# Side-chain swaps in a minibinder against human MGMT

The target is human methylated-DNA--protein-cysteine methyltransferase (MGMT).

Target sequence: MDKDCEMKRTTLDSPLGKLELSGCEQGLHEIKLLGKGTSAADAVEVPAPAAVLGGPEPLMQCTAWLNAYFHQPEAIEEFPVPALHHPVFQQESFTRQVLWKLLKVVKFGEVISYQQLAALAGNPKAARAVGGAMRGNPVPILIPCHRVVCSSGAVGNYSGGLAVKEWLLAHEGHRLGKPGLGGSSGLAGAWLKGAGATSGSPPAGRN

Starting binder sequence: NRELRRLERRYARLNRRYMRHFARLQYLFNMYRARGGDPELLRQMKKVRKRLRVLEDLKAEVKEQMREVRKRLAQ

Computed backbone of the complex, before any changes:
């Protein structure tokens, strides 16, 4: 029983402002977007993660993974994904199934609808519950809830704010040369494909 | 317990090797960024990733063995 997780925290700067990572030796628990506060628009340089080498392995892994995601996503496959230890991952539930499928199946630069993800997770009638699972995602970006959009193509809501979701989608579309998601429409309809579709896939990352 | 202490020492050795390779991965990545995506550096990162995966598997095996020993001691 891991009721007594010894929690540690670290932060990193990102284009989205400061991110706080928390977890224990068993795994990553949470990624929290602290927002920019008085942030300059140019988080031009994210510090190297070397300063995290003394912390719990999952935080070290997550910091390095996030640096690759933001700055050199073509190399993301070469970075270990940390084990996950938040309580939501420790018990079987529809929420856990949704988050796990999203992590495994919907790759960088892809999108999926709430309804498609519900079907992929084993209950095609549960699109509303998928929305609940997205709101309850403790490790955004790593588990890519920003890639879940309305079947109409509308971007939909996001716990970190619509601007963050649009930034993440634009970041992924720009790096893959896809038409910009940005602008006033916020529509991602042209990107919608079935789960596991392969357009602009990363070099390796099969899981 | 002697078996548990032996496993803990083995885990510590594997973890030190893991940390050395992970530090090398970060170094190669920093160079990769600085040089705008040098393919040779990416190839070296892939080699390091393979070593990390082997160590991840070994560490997981030792952790499972420690869990089994702890279960026996709790009975």
């Amino acid at each position: 029983m891991d009721k007594d997780c010894e929690m540690k925290r670290t932060t990193l700067d990102s284009p989205l402002g400061k991110l706080e990572l928390s977890g224990c030796e068993q795994g990553l628990h949470e990624i929290k977007l602290l927002g920019k506060g008085t942030s300059a628009a140019d988080a031009v340089e994210v510090p190297a993660p070397a300063a995290v080498l003394g912390g719990p392995e999952p935080l070290m892994q997550c910091t390095a993974w996030l640096n690759a995601y933001f700055h050199q996503p073509e190399a993301i496959e070469e970075f270990p994904v940390p084990a996950l230890h938040h309580p939501v991952f420790q018990q079987e539930s529809f929420t856990r199934q949704v988050l796990w499928k999203l992590l495994k199946v919907v790759k960088f630069g892809e999108v999926i609808s709430y309804q498609q993800l519900a079907a992929l997770a084993g209950n095609p009638k549960a699109a509303r519950a998928v929305g609940g699972a997205m709101r309850g995602n403790p490790v955004p970006i790593l588990i890519p809830c920003h890639r879940v959009v309305c079947s109409s193509g509308a971007v939909g809501n996001y716990s970190g704010g619509l601007a963050v979701k649009e930034w993440l989608l634009a970041h992924e579309g720009h790096r893959l040369g896809k038409p910009g998601l940005g602008g006033s429409s916020g529509l991602a309809g042209a990107w919608l494909k079935g789960a596991g579709a392969t357009s602009g896939s990363p070099p390796a990352g099969r899981n | 317990n002697r078996e548990l202490r032996r496993l803990e020492r083995r885990y510590a050795r594997l973890n030190r090797r893991y940390m050395r390779h992970f530090a090398r991965l970060q170094y190669l990545f920093n160079m990769y960024r600085a040089r705008g995506g040098d393919p040779e550096l990416l190839r070296q990162m892939k080699k390091v990733r393979k070593r990390l995966r082997v160590l991840e598997d070994l560490k997981a095996e030792v952790k499972e063995q420690m869990r089994e020993v702890r279960k026996r001691l709790a009975q």

All structures and outcomes here are computed predictions, and none has been checked by experiment.

## Candidate 1

Phe29→Tyr + Tyr32→His + Met45→Arg is predicted to bind far worse than the starting design, which remains the baseline. The candidate has no reliable placement on the target. In the baseline, binder Phe29 sits among target Asn67, Ala68, Gln72 and Phe79, binder Tyr32 hydrogen-bonds to target Glu74, and binder Met45 lies against target Glu78 and Phe79. Adding a hydroxyl and a charge near that target ring may be costly.

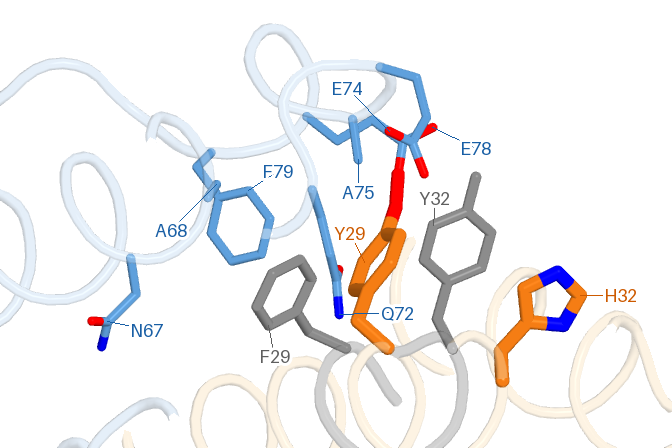
Phe29→Tyr and Tyr32→His are shown near target Asn67, Gln72, Glu74 and Phe79, with old side chains gray, new ones orange and target residues blue. These views use one predicted model apiece and draw its polar contacts as dashes; the discussion ignores those that don't recur across predictions.

## Candidate 2

Met19→Leu + Phe22→Leu + Leu42→Met + Arg67→Ala ranks far worse and is dropped. On the binder's first helix, Leu22 still meets target Met60, Gln61 and Pro80 but misses Ala64, which the phenylalanine reaches. Binder Met42 gains packing against target Glu78, while binder Met45 and Lys46 lose theirs. The smaller side chain at binder position 22 may underfill its site, though it is not tested alone.

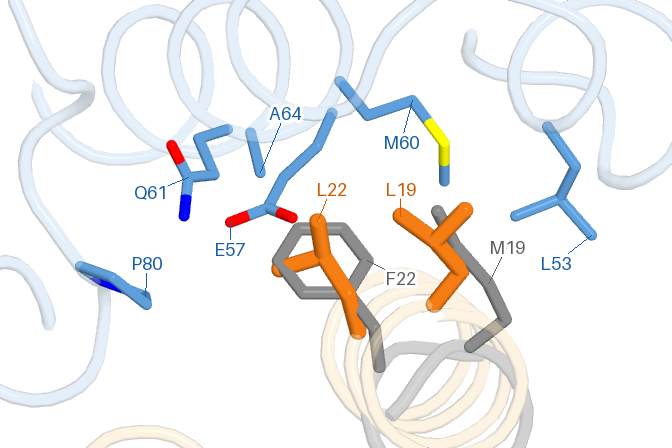
Phe22→Leu and Met19→Leu appear beside target Glu57, Met60, Gln61, Ala64 and Pro80.

## Candidate 3

With Leu25→Ile + Met45→Trp + Leu52→Phe, the design is expected to be a far weaker binder. Its position becomes uncertain, so only the old contacts offer clues. Binder Leu25 and Met45 both rest on target Phe79, and binder Leu52 grazes target Pro80. Two larger rings and a differently branched chain may crowd this region, even though all are hydrophobic.

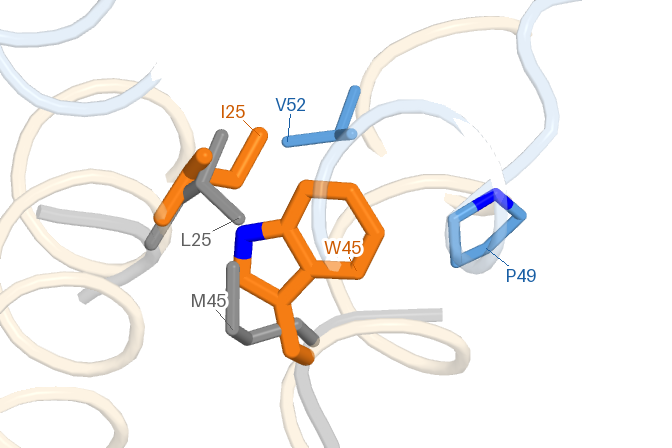
Met45→Trp and Leu25→Ile are drawn with target Pro49 and Val52, the old binder overlaid on the new pose.

## Candidate 4

Asn30→Ser + Met31→Gln + Arg67→Glu ranks about level with the baseline and is not kept. None of the replaced residues touches the target consistently, and of the new ones only Ser30 brushes target Pro49. Exchanges outside the main contact surface plausibly matter little.

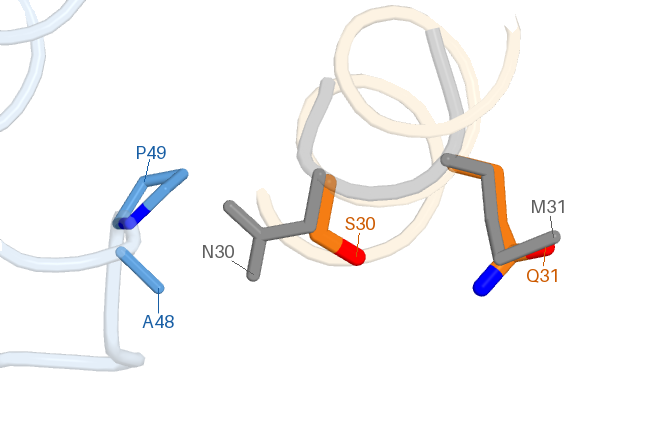
Asn30→Ser and Met31→Gln are shown with target Ala48 and Pro49.

## Candidate 5

Arg33→Tyr + Asp57→Glu + Lys59→Met is predicted to bind far worse. Salt bridges disappear between binder Arg33 and target Glu45, and between binder Lys59 and target Glu57. The new tyrosine lies against target Pro49, His71 and Gln72, while the other new residues find no lasting partner. Losing charge pairing at both ends of the interface is a possible cause.

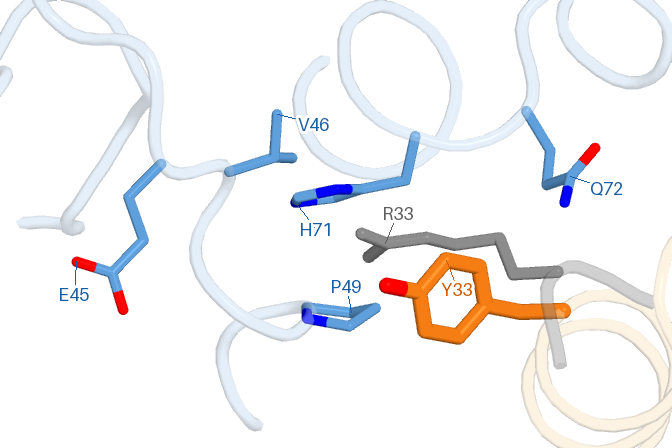
Arg33→Tyr appears among target Glu45, Val46, Pro49, His71 and Gln72.

## Candidate 6

Met19→Leu + Gln26→Tyr + Arg67→Ala is expected to be a stronger binder, and all three swaps enter the baseline. Binder Gln26, on the first helix, offered a hydrogen bond to the backbone of target Pro49. The tyrosine instead fits against target Pro49, Val52, Ala64 and Phe79 and hydrogen-bonds to target Asn67. Binder Phe22 and Ala23 also gain contact with target Leu53.

A ring with a polar tip seems well suited to this largely nonpolar patch. Binder Leu19 simply keeps the contact with target Met60, and binder Ala67 stays off the interface, so the tyrosine is the likeliest contributor, although its effect is not isolated.

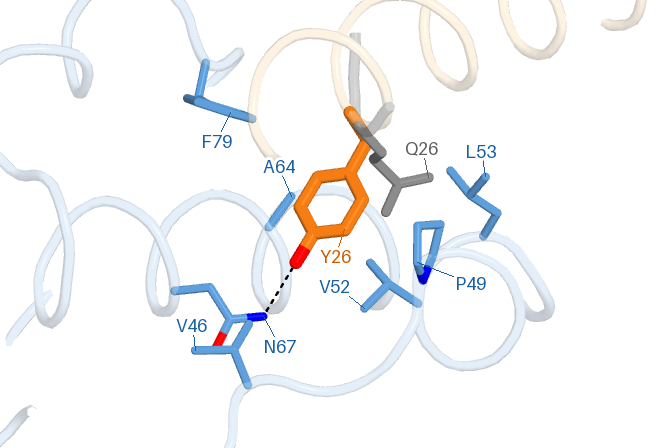
Gln26→Tyr is shown with target Pro49, Val52, Ala64, Asn67 and Phe79.

## Candidate 7

Tyr18→Arg + Leu19→Ile + Arg33→Tyr + Lys46→Arg ranks far worse than the new baseline. Binder Arg18 trades packing on target Glu57 and a hydrogen bond to target Gln61 for a salt bridge with that glutamate, while binder Lys59 loses its own bridge there. Binder Ile19 lets go of target Met60. Binder Tyr33 adds a backbone hydrogen bond to target Val44, and binder Arg46 preserves the pairing with target Glu78. The new polar contacts apparently do not repay what is lost.

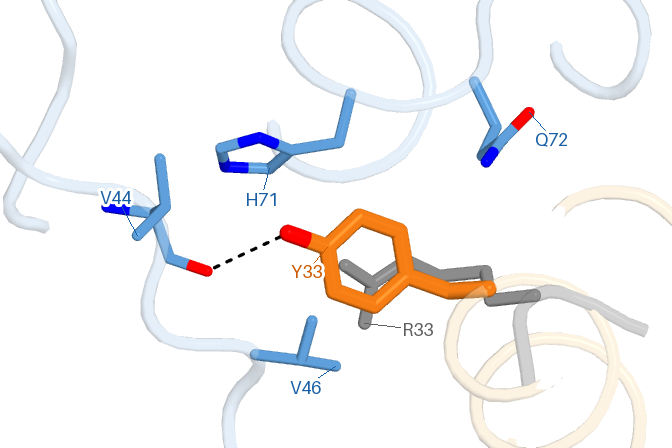
Arg33→Tyr is drawn beside target Val44, Val46, His71 and Gln72.

## Candidate 8

Arg33→Leu + Leu42→Lys + Arg49→Met is predicted to bind far worse, and no trustworthy complex emerges. In the baseline, binder Arg33 touches target Val46, His71 and Gln72. On the second helix, binder Leu42 covers target Ala75, and binder Arg49 lies along target Glu78 and Pro80. Placing a charge against alanine, or removing one beside glutamate, could each hurt.

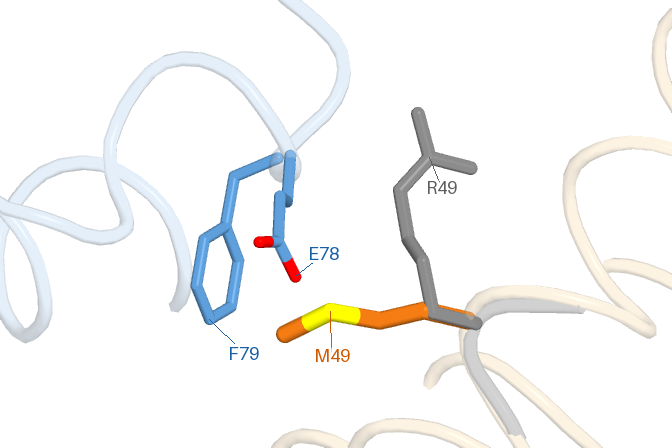
Arg49→Met is shown with target Glu78 and Phe79, the old binder superimposed on the new pose.

## Candidate 9

Phe29→Tyr + Leu42→Val + Lys59→Tyr also ranks far worse. With the binder's placement unresolved, its new contacts cannot be read. The swaps remove the lysine that pairs with target Glu57 and shorten the side chain over target Ala75. Phe29→Tyr recurs from candidate 1, hinting that its site has no room for a hydroxyl, but other swaps accompany it both times.

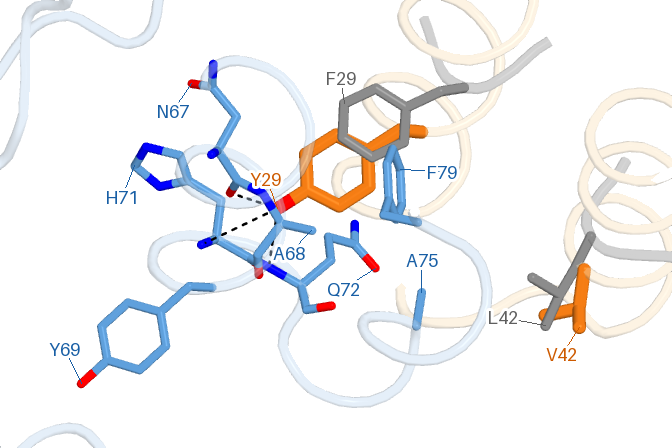
Phe29→Tyr and Leu42→Val appear near target Asn67, Ala68, Gln72, Ala75 and Phe79.

## Candidate 10

Arg24→Glu + Arg33→Phe + Leu42→Phe leaves predicted binding essentially unchanged, so the baseline stands. Binder Phe33 keeps the arginine's contacts with target Val46, His71 and Gln72, suggesting that a positive charge is dispensable here. Binder Phe42 reaches beyond target Ala75 to Glu74 and Glu78, but binder Lys46 loses its salt bridge to the latter, perhaps offsetting the gain. Binder position 24 stays out of contact.

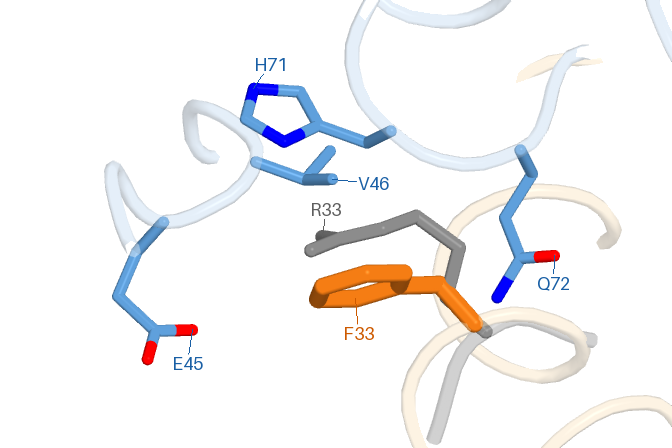
Arg33→Phe is shown alongside target Glu45, Val46, His71 and Gln72.

## Candidate 11

Tyr26→Ile + Leu42→Phe + Met45→Ile is expected to be a weaker binder. Binder Ile26 retains target Pro49 and Val52 but does not reach Ala64, Asn67 or Phe79. Binder Ile45 also loses target Phe79. Since Leu42→Phe is tolerated in candidate 10, the short, branched isoleucines are the more probable cause.

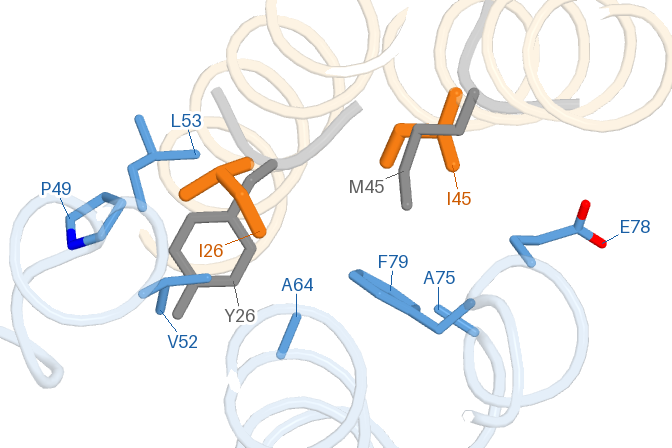
Tyr26→Ile and Met45→Ile are drawn with target Pro49, Val52, Ala64, Glu78 and Phe79.

## Candidate 12

His21→Asn + Met31→Glu + Arg33→His + Leu42→Met ranks slightly better and becomes the baseline. Binder His33 keeps the packing against target Val46, His71 and Gln72 and adds a hydrogen bond to that glutamine. Flexible binder Met42 spreads across target Glu74, Ala75 and Glu78. Either could supply the small gain, whereas binder positions 21 and 31 make no stable contact. Binder Tyr26 also shifts its hydrogen bond from target Asn67 to the backbone of target Pro47.

The baseline now holds every swap from candidate 2 except Phe22→Leu, which strengthens the suspicion against that one.

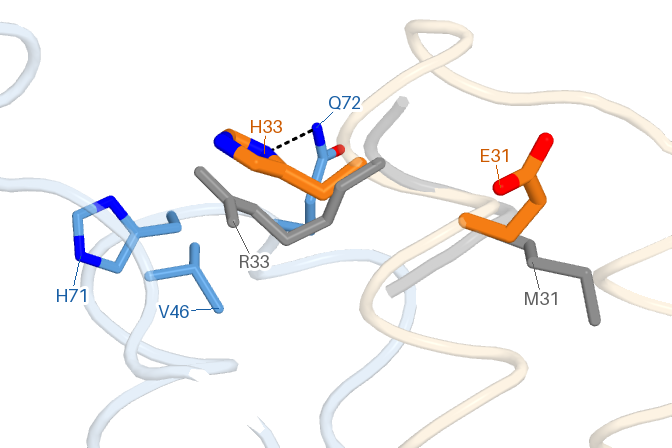
Arg33→His and Met31→Glu are shown with target Val46, His71 and Gln72.

## Candidate 13

Tyr26→Met + Asn30→Ile + Met42→Leu is predicted to bind about as well as the baseline and is not adopted. Binder Met26 gives up the backbone hydrogen bond and target Ala64 but touches target Pro49, Val52 and Leu53. Binder Leu42 contacts only target Ala75. Binder Ile30 settles onto target Pro49, which the asparagine merely skims, and this added nonpolar contact may balance the losses.

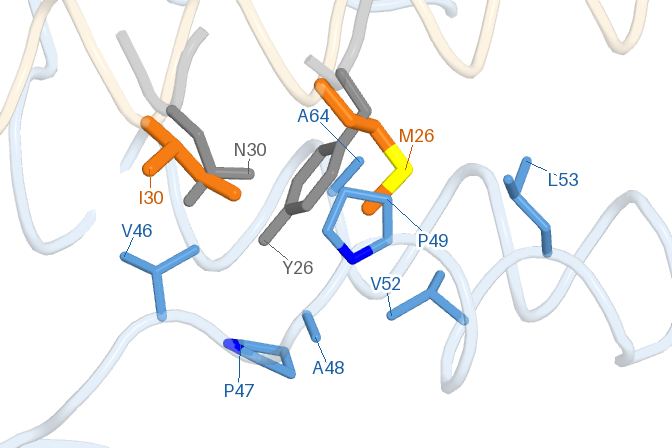
Tyr26→Met and Asn30→Ile appear beside target Pro47, Pro49, Val52, Leu53 and Ala64.

## Candidate 14

Phe22→Val + Asn30→Met + Arg49→Trp ranks far worse, with no dependable docking arrangement. In the baseline, binder Phe22 spans target Leu53, Met60, Gln61, Ala64 and Pro80, a space valine is probably too small to fill. A bulky tryptophan replacing the arginine by target Glu78 and Pro80 may add to the damage.

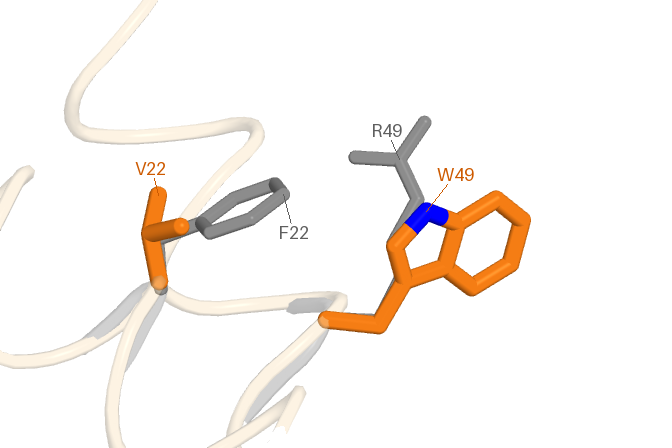
Phe22→Val and Arg49→Trp are shown with the old binder overlaid on the new pose and no target residue near enough to draw.

## Candidate 15

Leu19→Met + His33→Arg + Met42→Leu restores three starting residues and is predicted to bind worse. Binder Met19 still meets target Met60, but binder Arg33 lacks the hydrogen bond to target Gln72, and binder Leu42 loses target Glu74 and Glu78. This supports the value of the binder's His33 and Met42 as a pair, without separating them or excluding an effect at position 19.

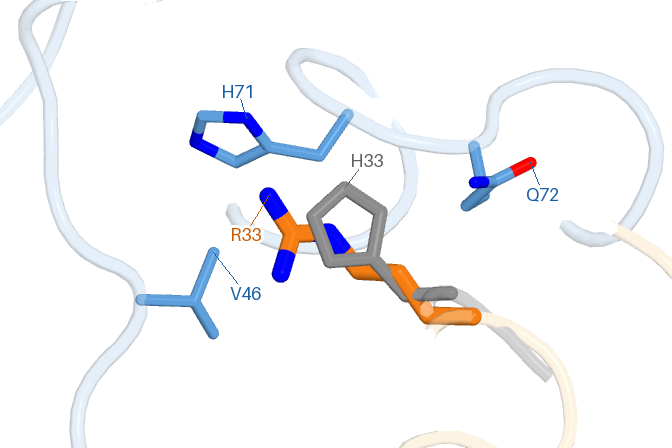
His33→Arg is drawn next to target Val46, His71 and Gln72.

## Candidate 16

With Phe22→Ile + Leu25→Arg + Tyr26→Met, a far weaker binder is expected, and its location on the target is doubtful. Two central rings are removed, and a charge replaces the leucine resting on target Phe79. Because Tyr26→Met is tolerated in candidate 13, the other two swaps look more suspect.

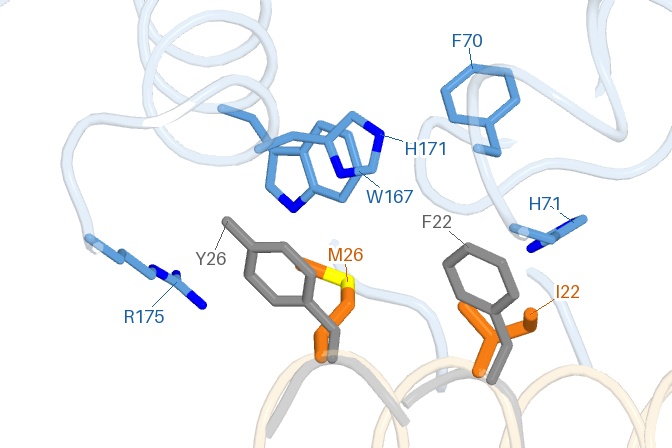
Tyr26→Met and Phe22→Ile appear with target Phe70, His71, Trp167, His171 and Arg175, the old binder superimposed on the new pose.

## Candidate 17

Tyr18→Pro + Tyr26→Ser + Tyr27→Trp ranks far worse and yields no convincing complex. Proline may distort the first helix while removing the tyrosine's contacts with target Glu57 and Gln61. Serine is probably too small to cover target Pro49, Val52 and Ala64. The effect of enlarging binder Tyr27, which lies on target Pro49 and Leu53, cannot be separated from these.

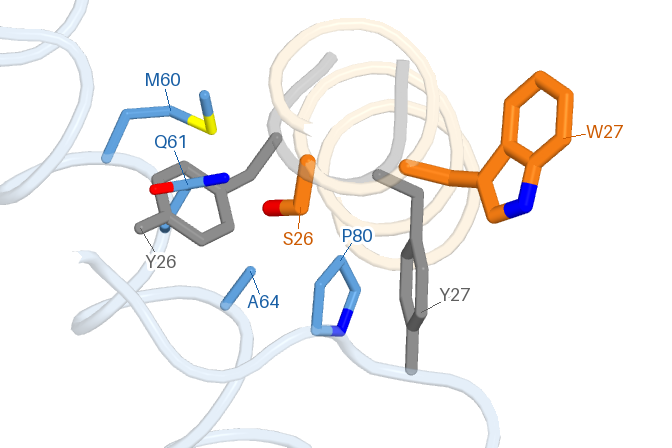
Tyr26→Ser and Tyr27→Trp are shown with target Met60, Gln61, Ala64 and Pro80, the old binder laid over the new pose.

## Candidate 18

Tyr18→Arg + Phe22→His + Arg49→Ile is predicted to bind far worse. The pose is too uncertain to interpret, but histidine would bring polarity into the mostly hydrophobic site around target Leu53, Met60 and Ala64. The candidate also gives up the tyrosine bonded to target Gln61 and the positive charge beside target Glu78, so the blame may be shared.

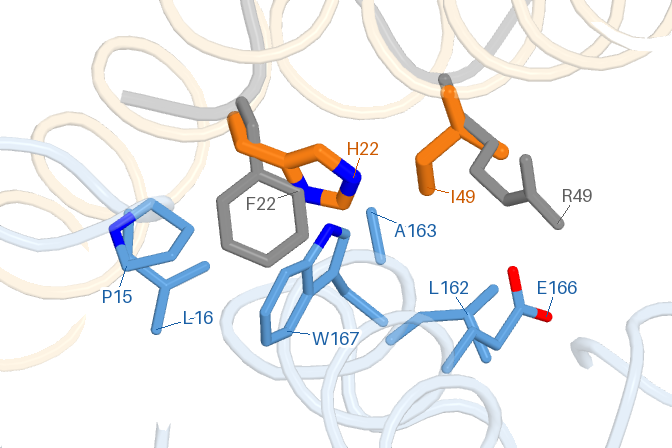
Phe22→His and Arg49→Ile are drawn with target Pro15, Leu16, Leu162, Glu166 and Trp167, the old binder overlaid on the new pose.

## Candidate 19

Tyr27→Ser + Asn30→Leu + Lys63→Arg is expected to be a slightly stronger binder, and its swaps are kept. Binder Leu30 sits against target Val46 and Pro49, where asparagine made only glancing contact. Binder Ser27 surrenders the tyrosine's packing on target Pro49 and Leu53, and binder position 63 remains off the interface. A better hydrophobic match at binder position 30 may narrowly outweigh the lost ring.

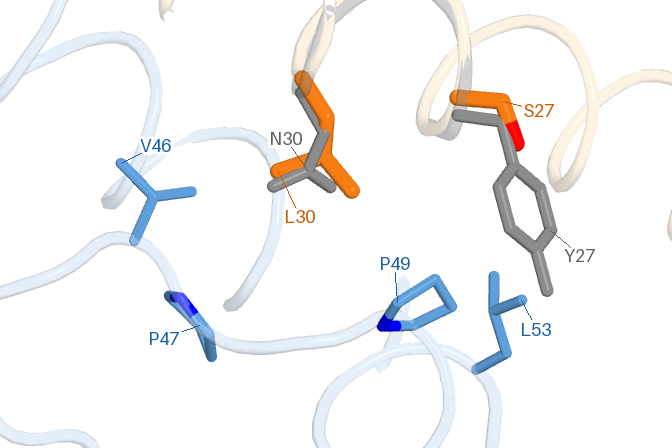
Asn30→Leu and Tyr27→Ser appear with target Val46, Pro47, Pro49 and Leu53.

## What the target wants from a binder

Candidate 19, which inherits the swaps of candidates 6 and 12, is the best design overall. It ranks far better than the start, and its interface is predicted with confidence.

Final binder sequence: NRELRRLERRYARLNRRYLRNFARLYSLFLEYHARGGDPELMRQMKKVRKRLRVLEDLKAEVREQMAEVRKRLAQ

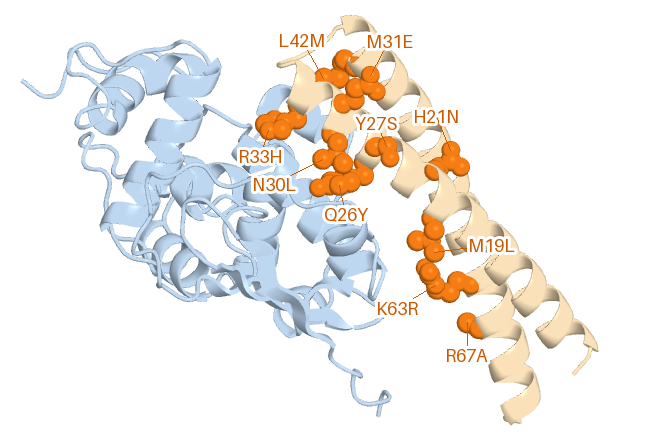
The whole final complex shows the target in pale blue and the binder in pale orange, with side chains that differ from the start as orange spheres.

The predictions favor an aromatic core on the binder's first helix. Binder Phe22 fills the site around target Met60 and Ala64, and binder Phe29 and Leu25 cover target Phe79. Binder position 26 suits a long, largely nonpolar side chain against target Pro49 and Val52, with tyrosine retained and methionine tolerated in one combination. Beside this core, binder Leu19 meets target Met60, and binder Leu30 matches the target loop at Val46 and the nearby Pro49.

Around the edge, the favored design has hydrogen bonds from binder Tyr18, Tyr32 and His33 to target Gln61, Glu74 and Gln72, respectively. The second helix supplies flexible packing through Met42 and Met45, and positive side chains for the target's acidic surface: binder Lys46 and Arg49 at target Glu78, and binder Lys59 at target Glu57.

The predictions disfavor combinations that shrink binder Phe22, put a short side chain at position 26 or tyrosine at 29 or 33, bring charge or extra bulk against target Phe79, or replace binder Tyr18, Arg49 or Lys59. Every swap is tested in company, so these warnings are inferences. Overall, the predictions favor keeping the central rings and flanking charges while extending packing where the binder only lightly meets the target.